Nanobody design against a Cytophagaceae cytochrome c

The site on this cytochrome c from Cytophagaceae is built largely from proline-rich loops, bordered by short stretches of helix. Proline offers a nonpolar ring and a carbonyl oxygen but no backbone NH, so a binder must fit a surface where greasy patches and hydrogen-bond acceptors lie side by side. All structures and binding changes described here are computed from predicted interfaces, and none is measured.

Target sequence: MKTISKFIMTVALGVAAFGFEAKAEDFPADIKPLMQKYTCFACHKVDARLVGPAYKDVAKKKYSVDKIVALIAKPQPSNWPGYPPMAPMTNVPKEDAVKLAKYIISLK

Starting nanobody: QVQLQESGGGVVGPGGSLRLACAFSGRTSGLLWMAWFRQTPGEERDFVAAIEWSDGSTSYGDFVEGRFTITRDNAKNTVNLQMNFLKPEDTADYYCAAQFRLSPAQLFVYWGQGTQVTVSS

Folding the sequences together gives this model.
Amino acid sequence: MKTISKFIMTVALGVAAFGFEAKAEDFPADIKPLMQKYTCFACHKVDARLVGPAYKDVAKKKYSVDKIVALIAKPQPSNWPGYPPMAPMTNVPKEDAVKLAKYIISLK
Amino acid sequence: QVQLQESGGGVVGPGGSLRLACAFSGRTSGLLWMAWFRQTPGEERDFVAAIEWSDGSTSYGDFVEGRFTITRDNAKNTVNLQMNFLKPEDTADYYCAAQFRLSPAQLFVYWGQGTQVTVSS
Repeated sequence: MKTISKFIMTVALGVAAFGFEAKAEDFPADIKPLMQKYTCFACHKVDARLVGPAYKDVAKKKYSVDKIVALIAKPQPSNWPGYPPMAPMTNVPKEDAVKLAKYIISLK
Repeated sequence: QVQLQESGGGVVGPGGSLRLACAFSGRTSGLLWMAWFRQTPGEERDFVAAIEWSDGSTSYGDFVEGRFTITRDNAKNTVNLQMNFLKPEDTADYYCAAQFRLSPAQLFVYWGQGTQVTVSS
């Protein structure tokens, strides 16, 4: 057992003092598999541009969930001058598109 | 399956010109656009230019200001970037990219290894 383990045990006092951690957090773990399945990370980041705009910048547009669902299926490239056009993402099930849209809107 | 190889980078004085080329090998089915991006160390990639494969329409990043022209050669599966009136701010690694539709619900972007453009002041 290393001295570091004893030091970590002492720091656990602070963890015990904050007994509620992010237990109620909507964990993006259910979003990551969808973004992988539909290859979203090939073109997008949350906080920075890549091929397309950052998802936080999409959130700043204040689109409704229904609007983002529609834009996934039928993008409007004129909304984003200075980026290459996004191709339609056909056959994304509405259930999955709604989950993705709710996540994107939640970003600030 | 898909490989992109950039060429034509180099060192040039301010106001000079360079012509970049990107050779694409592998499948051509599903190709949506080819594009150029650029990056300096520690920064995000910046969009430079794209050409849609279906109709040849082009788009450019704002900083281009009419100085660069993207063109394509369908017979050779290549795109070129003519860069004129180069400025020191144009110094970067220039990356070719190609977007493919892999399936109705999946897109992907292939990247080249980059070619360095240096505009010395």

Numbering runs sequentially along each chain, without an antibody scheme. In the starting model, the binder's W33, F37 and W111 gather around target V51, its F47 lies against target G82, Y83 and P84, and its E44 and D46 form salt bridges with target R49. CDR3 runs along the target segments K37 to T39 and A87 to N91. Each trial is compared with the parent, meaning the best design so far.

Trial 1, V109M in CDR3, ranks better. Valine touches only target V51, while methionine keeps that contact and reaches A42 and C43 on a target helix. The longer, flexible side chain probably covers more of this nonpolar patch. The change is carried forward.

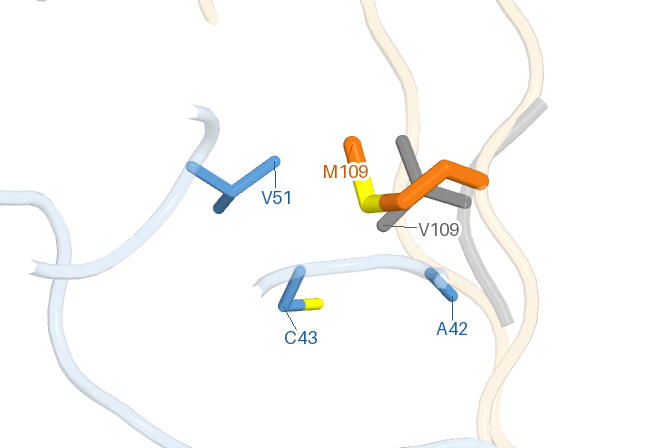
V109M beside target A42, C43 and V51, with the old side chain in gray, the new one in orange and target residues in blue. Throughout, dashed lines are the polar contacts of just the one model drawn; the description keeps to bonds found in a majority of the models.

In trial 2, R101F is predicted to diminish binding greatly. The parent's CDR3 arginine hydrogen-bonds to the backbone of target P88, and the variant has no reliable modelled position on the target. A phenylalanine side chain cannot donate that bond, which may explain the loss. R101 stays.

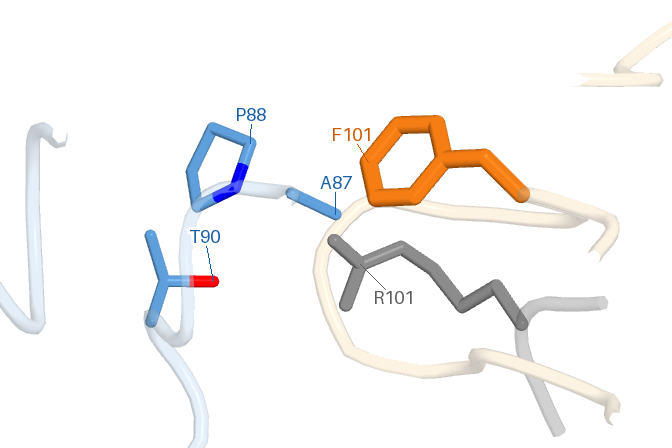
R101F with target A87, P88 and T90.

Trial 3 makes L107M, also in CDR3, and predicted affinity decreases sharply. Leucine rests against target A87 and M89 while its backbone bonds to target T39. The methionine variant cannot be placed with confidence, so its contacts are unknown, but being nonpolar is apparently not enough here. The parent is kept.

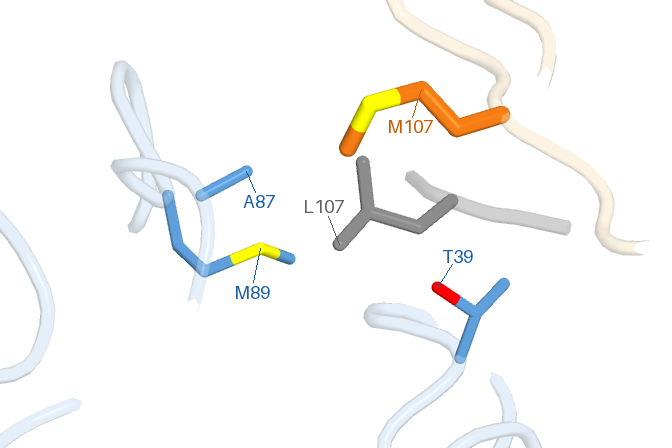
L107M laid onto the parent's pose, with target T39, A87 and M89.

P104W, in trial 4, ranks worse and is dropped. This CDR3 proline lies against target N91 and makes backbone hydrogen bonds with target T90. No dependable binding arrangement emerges with tryptophan. Proline may hold the loop in shape for those bonds, or the indole may simply be too large.

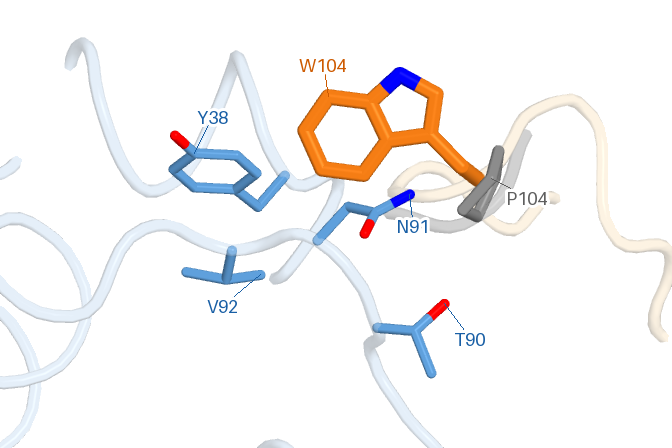
P104W overlaid on the parent's pose, near target Y38, T90, N91 and V92.

With Q106I in trial 5, predicted affinity decreases steeply. The CDR3 glutamine hydrogen-bonds to the backbone of target K37 and leans on target T39, whereas the variant's placement is uncertain. Isoleucine removes the amide and adds a branch near the main chain, and either could upset the fit. Q106 is retained.

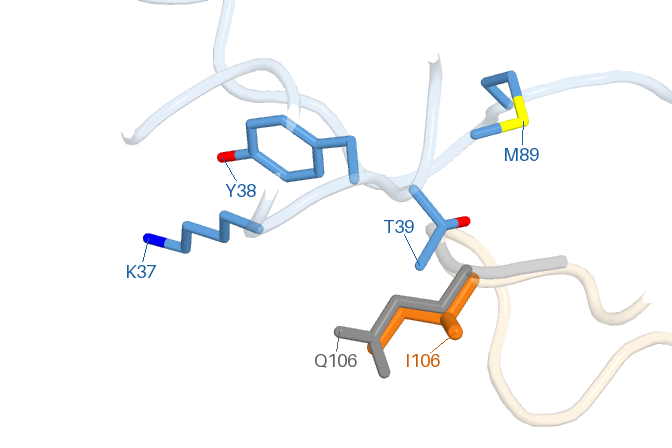
Q106I with target K37, Y38, T39 and M89.

Trial 6, L107R, ranks far worse and yields no trustworthy model of the complex. It puts a long, charged side chain where leucine meets the nonpolar target residues A87 and M89. Since neutral methionine also fares badly, length may matter as well as charge. The change is discarded.

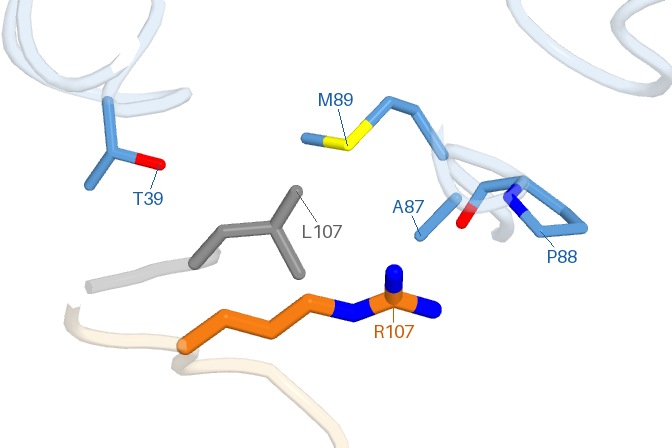
L107R placed on the parent's pose, with target T39, A87, P88 and M89.

In trial 7, M109N is predicted to diminish binding severely. Methionine spans target A42, C43 and V51, and the asparagine variant finds no well-defined position. A short, polar amide is probably a poor partner for that nonpolar surface. M109 remains.

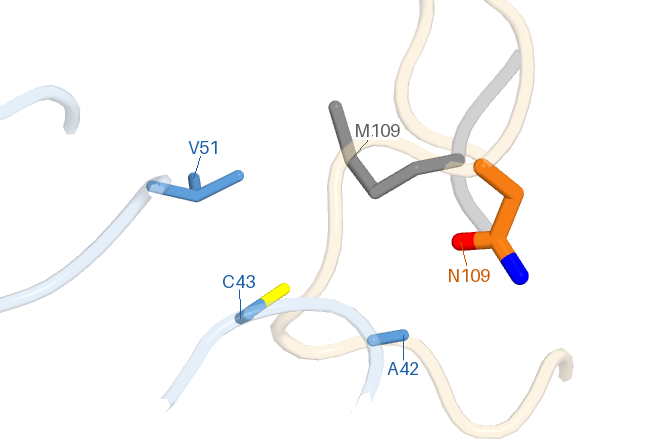
M109N superimposed on the parent's pose, beside target A42, C43 and V51.

Trial 8 makes L107V, and predicted affinity increases. Valine keeps the backbone hydrogen bond to target T39 but gives up leucine's packing against target A87 and M89, so the contacts alone do not explain the gain. A compact, beta-branched residue may let the loop settle more easily, which would fit the results with the longer methionine and arginine. V107 joins M109 in the parent.

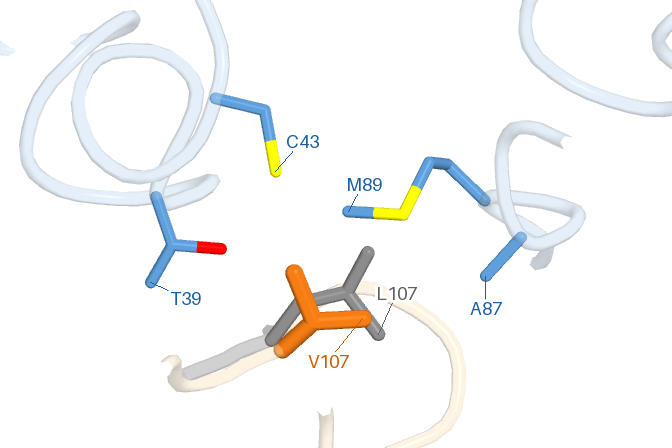
L107V with target T39, C43, A87 and M89.

In trial 9, S59R in CDR2 is predicted to boost binding. Serine only grazes target P84 and P85. Arginine reaches the backbone of target P77, W80 and Y83, hydrogen-bonding to each, and lies against P85. Its guanidinium group donates in several directions, which plausibly suits a proline-rich loop with carbonyls to spare. The change is carried forward.

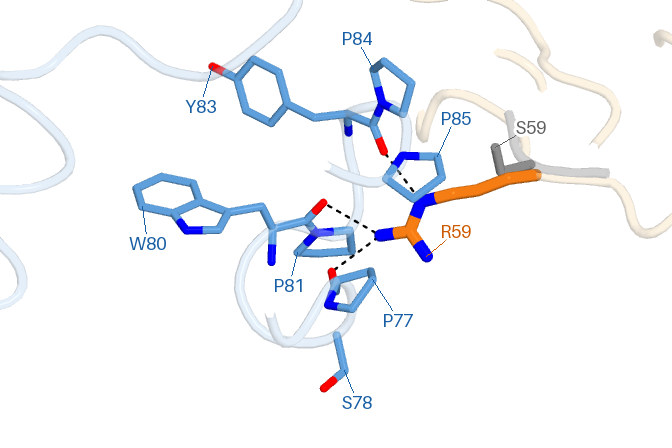
S59R with target P77, S78, W80, P81, Y83, P84 and P85.

Trial 10, E52T in CDR2, ranks about the same as the parent. Glutamate makes only marginal contact with target P85, and threonine has no persistent contact at all. Neither seems to contribute much to the interface, and the change is not adopted.

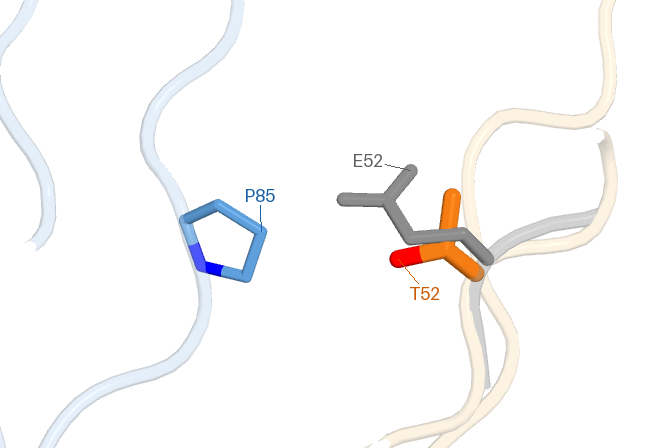
E52T near target P85.

R101Y, in trial 11, leaves predicted affinity essentially unchanged. Like arginine, tyrosine hydrogen-bonds to the backbone of target P88. It also packs against target A87 and P88, and the binder's P104 gains a backbone bond to target N91, though these additions bring no net benefit. The contrast with phenylalanine suggests that a donor matters more here than a charge, with the caveat that the two trials have different parents. R101 stays.

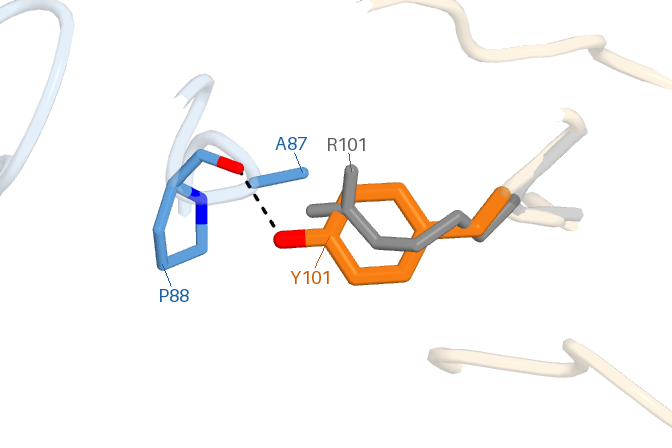
R101Y with target A87 and P88.

Trial 12, M109L, ranks worse. Leucine still meets target A42 and V51 but misses C43. Elsewhere, the binder's E44 moves its salt bridge from target R49 to K45 and gains a backbone bond to R49, while the binder's E52 settles against target P85. Branched leucine may follow the patch less well than methionine, although these other shifts blur the cause. The parent is unchanged.

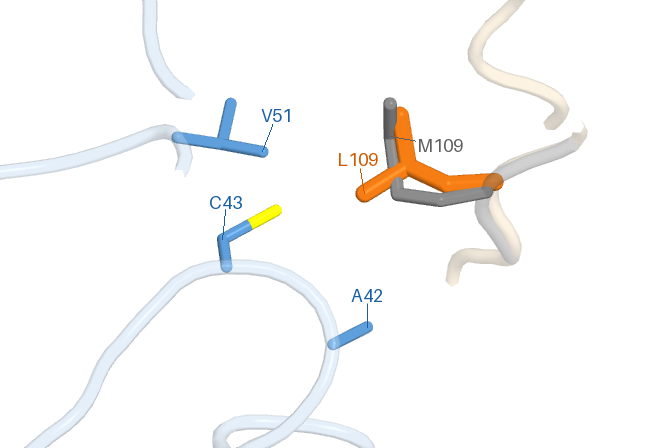
M109L with target A42, C43 and V51.

Trial 13 restores the starting residue with M109V, and predicted affinity decreases. Contact shrinks from target A42, C43 and V51 to V51 alone. This mirrors the first trial and suggests that methionine's reach still helps with V107 and R59 in place. M109 is kept.

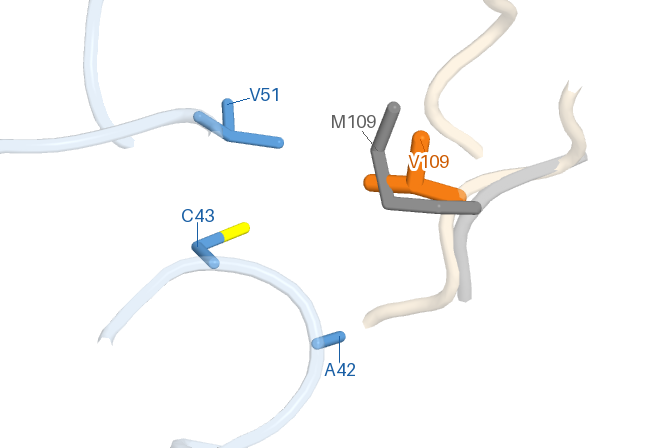
M109V with target A42, C43 and V51.

Trial 14 combines E52D/Q99L/A105S and ranks better. At binder position 52, aspartate loses glutamate's faint contact with target P85. In CDR3, Q99 brushes target C43, P85 and A87, whereas L99 brushes only A87. S105 keeps alanine's packing against target Y38 and adds N91, but loses the backbone bond to target T90. The binder's M109 also loses contact with target A42 and C43. The contacts do not account for the improvement, and no single change can take the credit. All three pass into the parent.

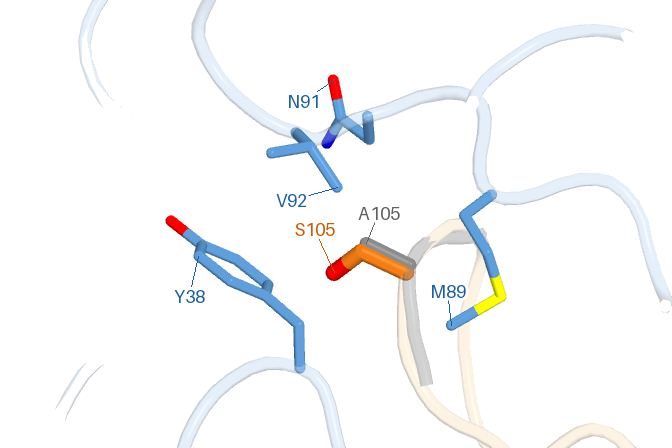
A105S, with the earlier binder laid onto the new pose, near target Y38, M89, N91 and V92.

Trial 15 combines A50L/R101I/S105K and ranks far worse. In the parent, A50 of CDR2 lightly touches target P84, R101 bonds to the backbone of target P88, and S105 sits against target Y38 and N91. The variant has no convincing docked arrangement. Losing the donor at 101 would echo R101F, but the added bulk at 50 or the long, charged lysine at 105 could equally be responsible. None of the three is kept.

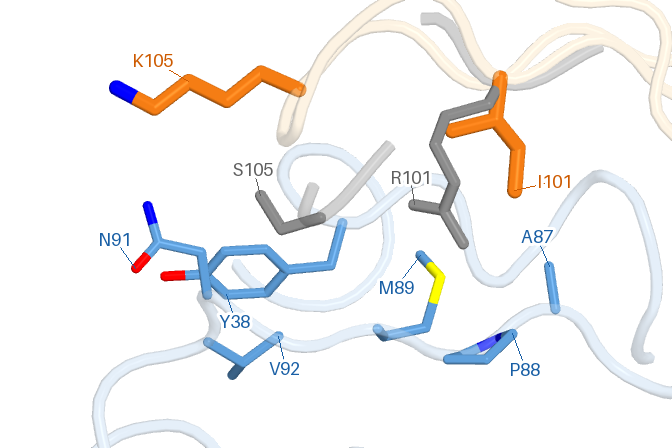
S105K and R101I laid onto the parent's pose, with target Y38, A87, P88, M89, N91 and V92.

In trial 16, L99Y is predicted to diminish binding. Leucine scarcely reaches target A87, while tyrosine packs against target C43 and A87 and hydrogen-bonds to the A87 backbone. The richer contacts do not explain the result, though fitting the large ring may carry a cost for the surrounding loop. L99 stays.

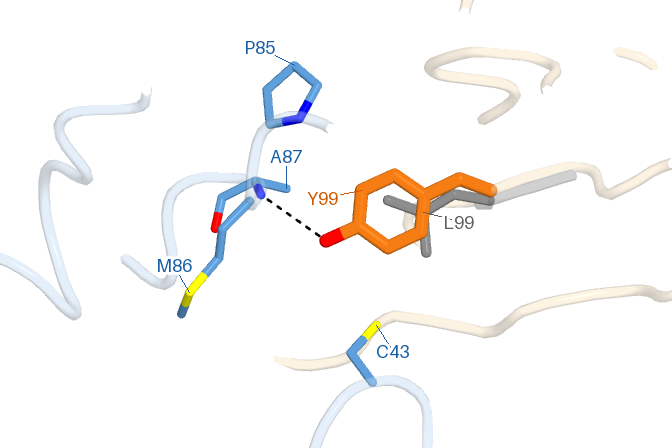
L99Y with target C43, P85, M86 and A87.

With R59T in trial 17, predicted affinity decreases. Arginine's bonds to the backbone of target P77, W80 and Y83 disappear, as does its close packing against P77 and P85. Threonine merely skims target Y83 and P85, and the binder's F37 loses contact with target P84. A hydroxyl can donate a hydrogen bond, but this one probably falls short of the loop's carbonyls. The change is dropped.

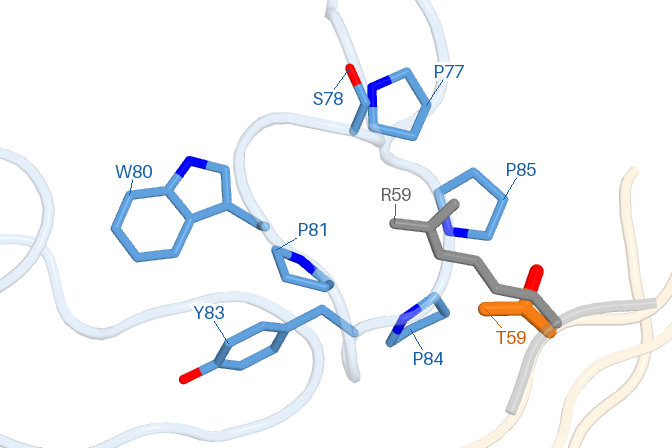
R59T beside the target segment that includes P77, W80, Y83 and P85.

Trial 18, R59Y, ranks far worse, and the model cannot settle on a position for the variant. Tyrosine is longer than threonine, but a rigid ring tipped with a hydroxyl seems unable to replace arginine's bonds to target P77, W80 and Y83, and it may crowd the loop. The parent stands.

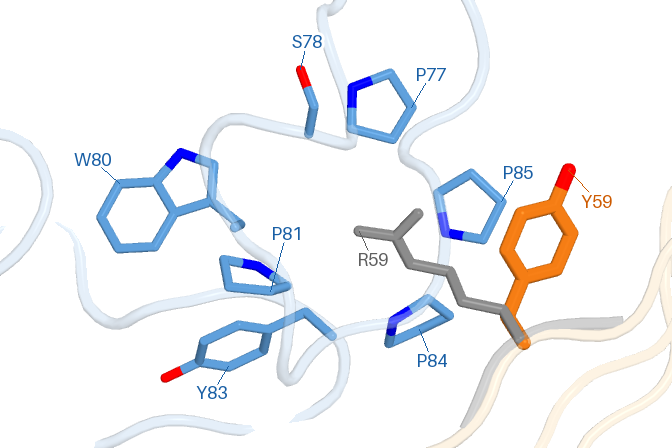
R59Y overlaid on the parent's pose, with target residues including P77, W80, Y83 and P85.

Trial 19, the reversion R59S, is predicted to diminish binding. The hydrogen bonds to the target backbone give way to glancing contact with target P84 and P85, as in the earlier designs. This supports the inference that the position needs both reach and hydrogen-bond donors. R59 is retained.

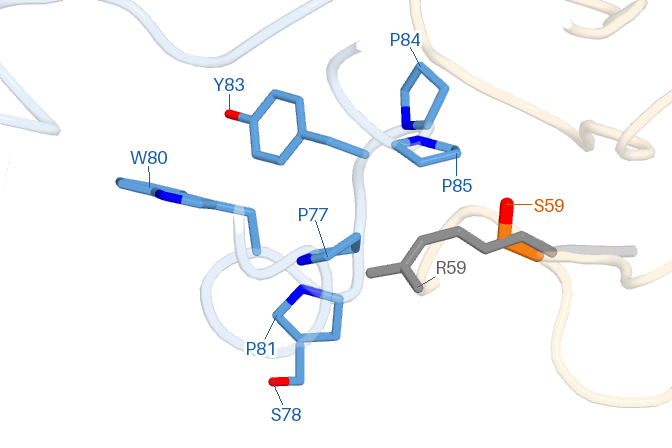
R59S with target residues including P77, W80, Y83, P84 and P85.

The best design overall is the one from trial 14, which carries E52D/S59R/Q99L/A105S/L107V/V109M relative to the start. It ranks far better than the starting nanobody, and its interface is predicted with confidence.

Final sequence: QVQLQESGGGVVGPGGSLRLACAFSGRTSGLLWMAWFRQTPGEERDFVAAIDWSDGSTRYGDFVEGRFTITRDNAKNTVNLQMNFLKPEDTADYYCAALFRLSPSQVFMYWGQGTQVTVSS

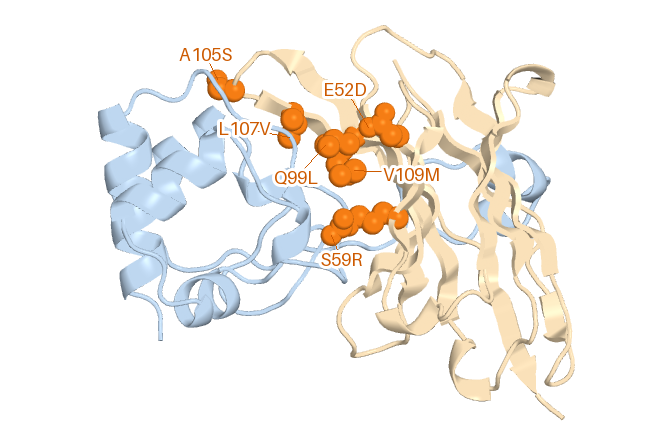
The whole final complex, with the target in pale blue, the binder in pale orange and the side chains that differ from the start as orange spheres.

Against this target, the predictions favor a binder that offers hydrogen bonds to exposed backbone around a nonpolar center. In the final model, that center is the binder's W33, F37, F47, M109 and W111, spread over target V51 and G82 to P85, with the binder's E44 and D46 paired with target R49 alongside. Of these positions only 109 is varied, so the importance of the others is inferred from contacts alone.

The clearest predicted preference is for arginine at binder position 59, reaching the backbone of target P77, W80 and Y83. Position 101 favors a donor for target P88, either arginine or tyrosine. P104 and Q106, which bond to target T90 and K37 respectively, each outrank the one replacement tried. Position 107 favors compact valine, and 109 favors flexible, nonpolar methionine, although its contacts with target A42 and C43 do not persist in the final model. The binder's D52, L99 and S105 are supported only as a set.

The predictions argue against short or aromatic replacements at binder position 59, side chains without a donor at 101 or 106, long ones at 107, and shorter or polar ones at 109. They also disfavor tryptophan at 104 and tyrosine at 99, even though the latter touches more of the target.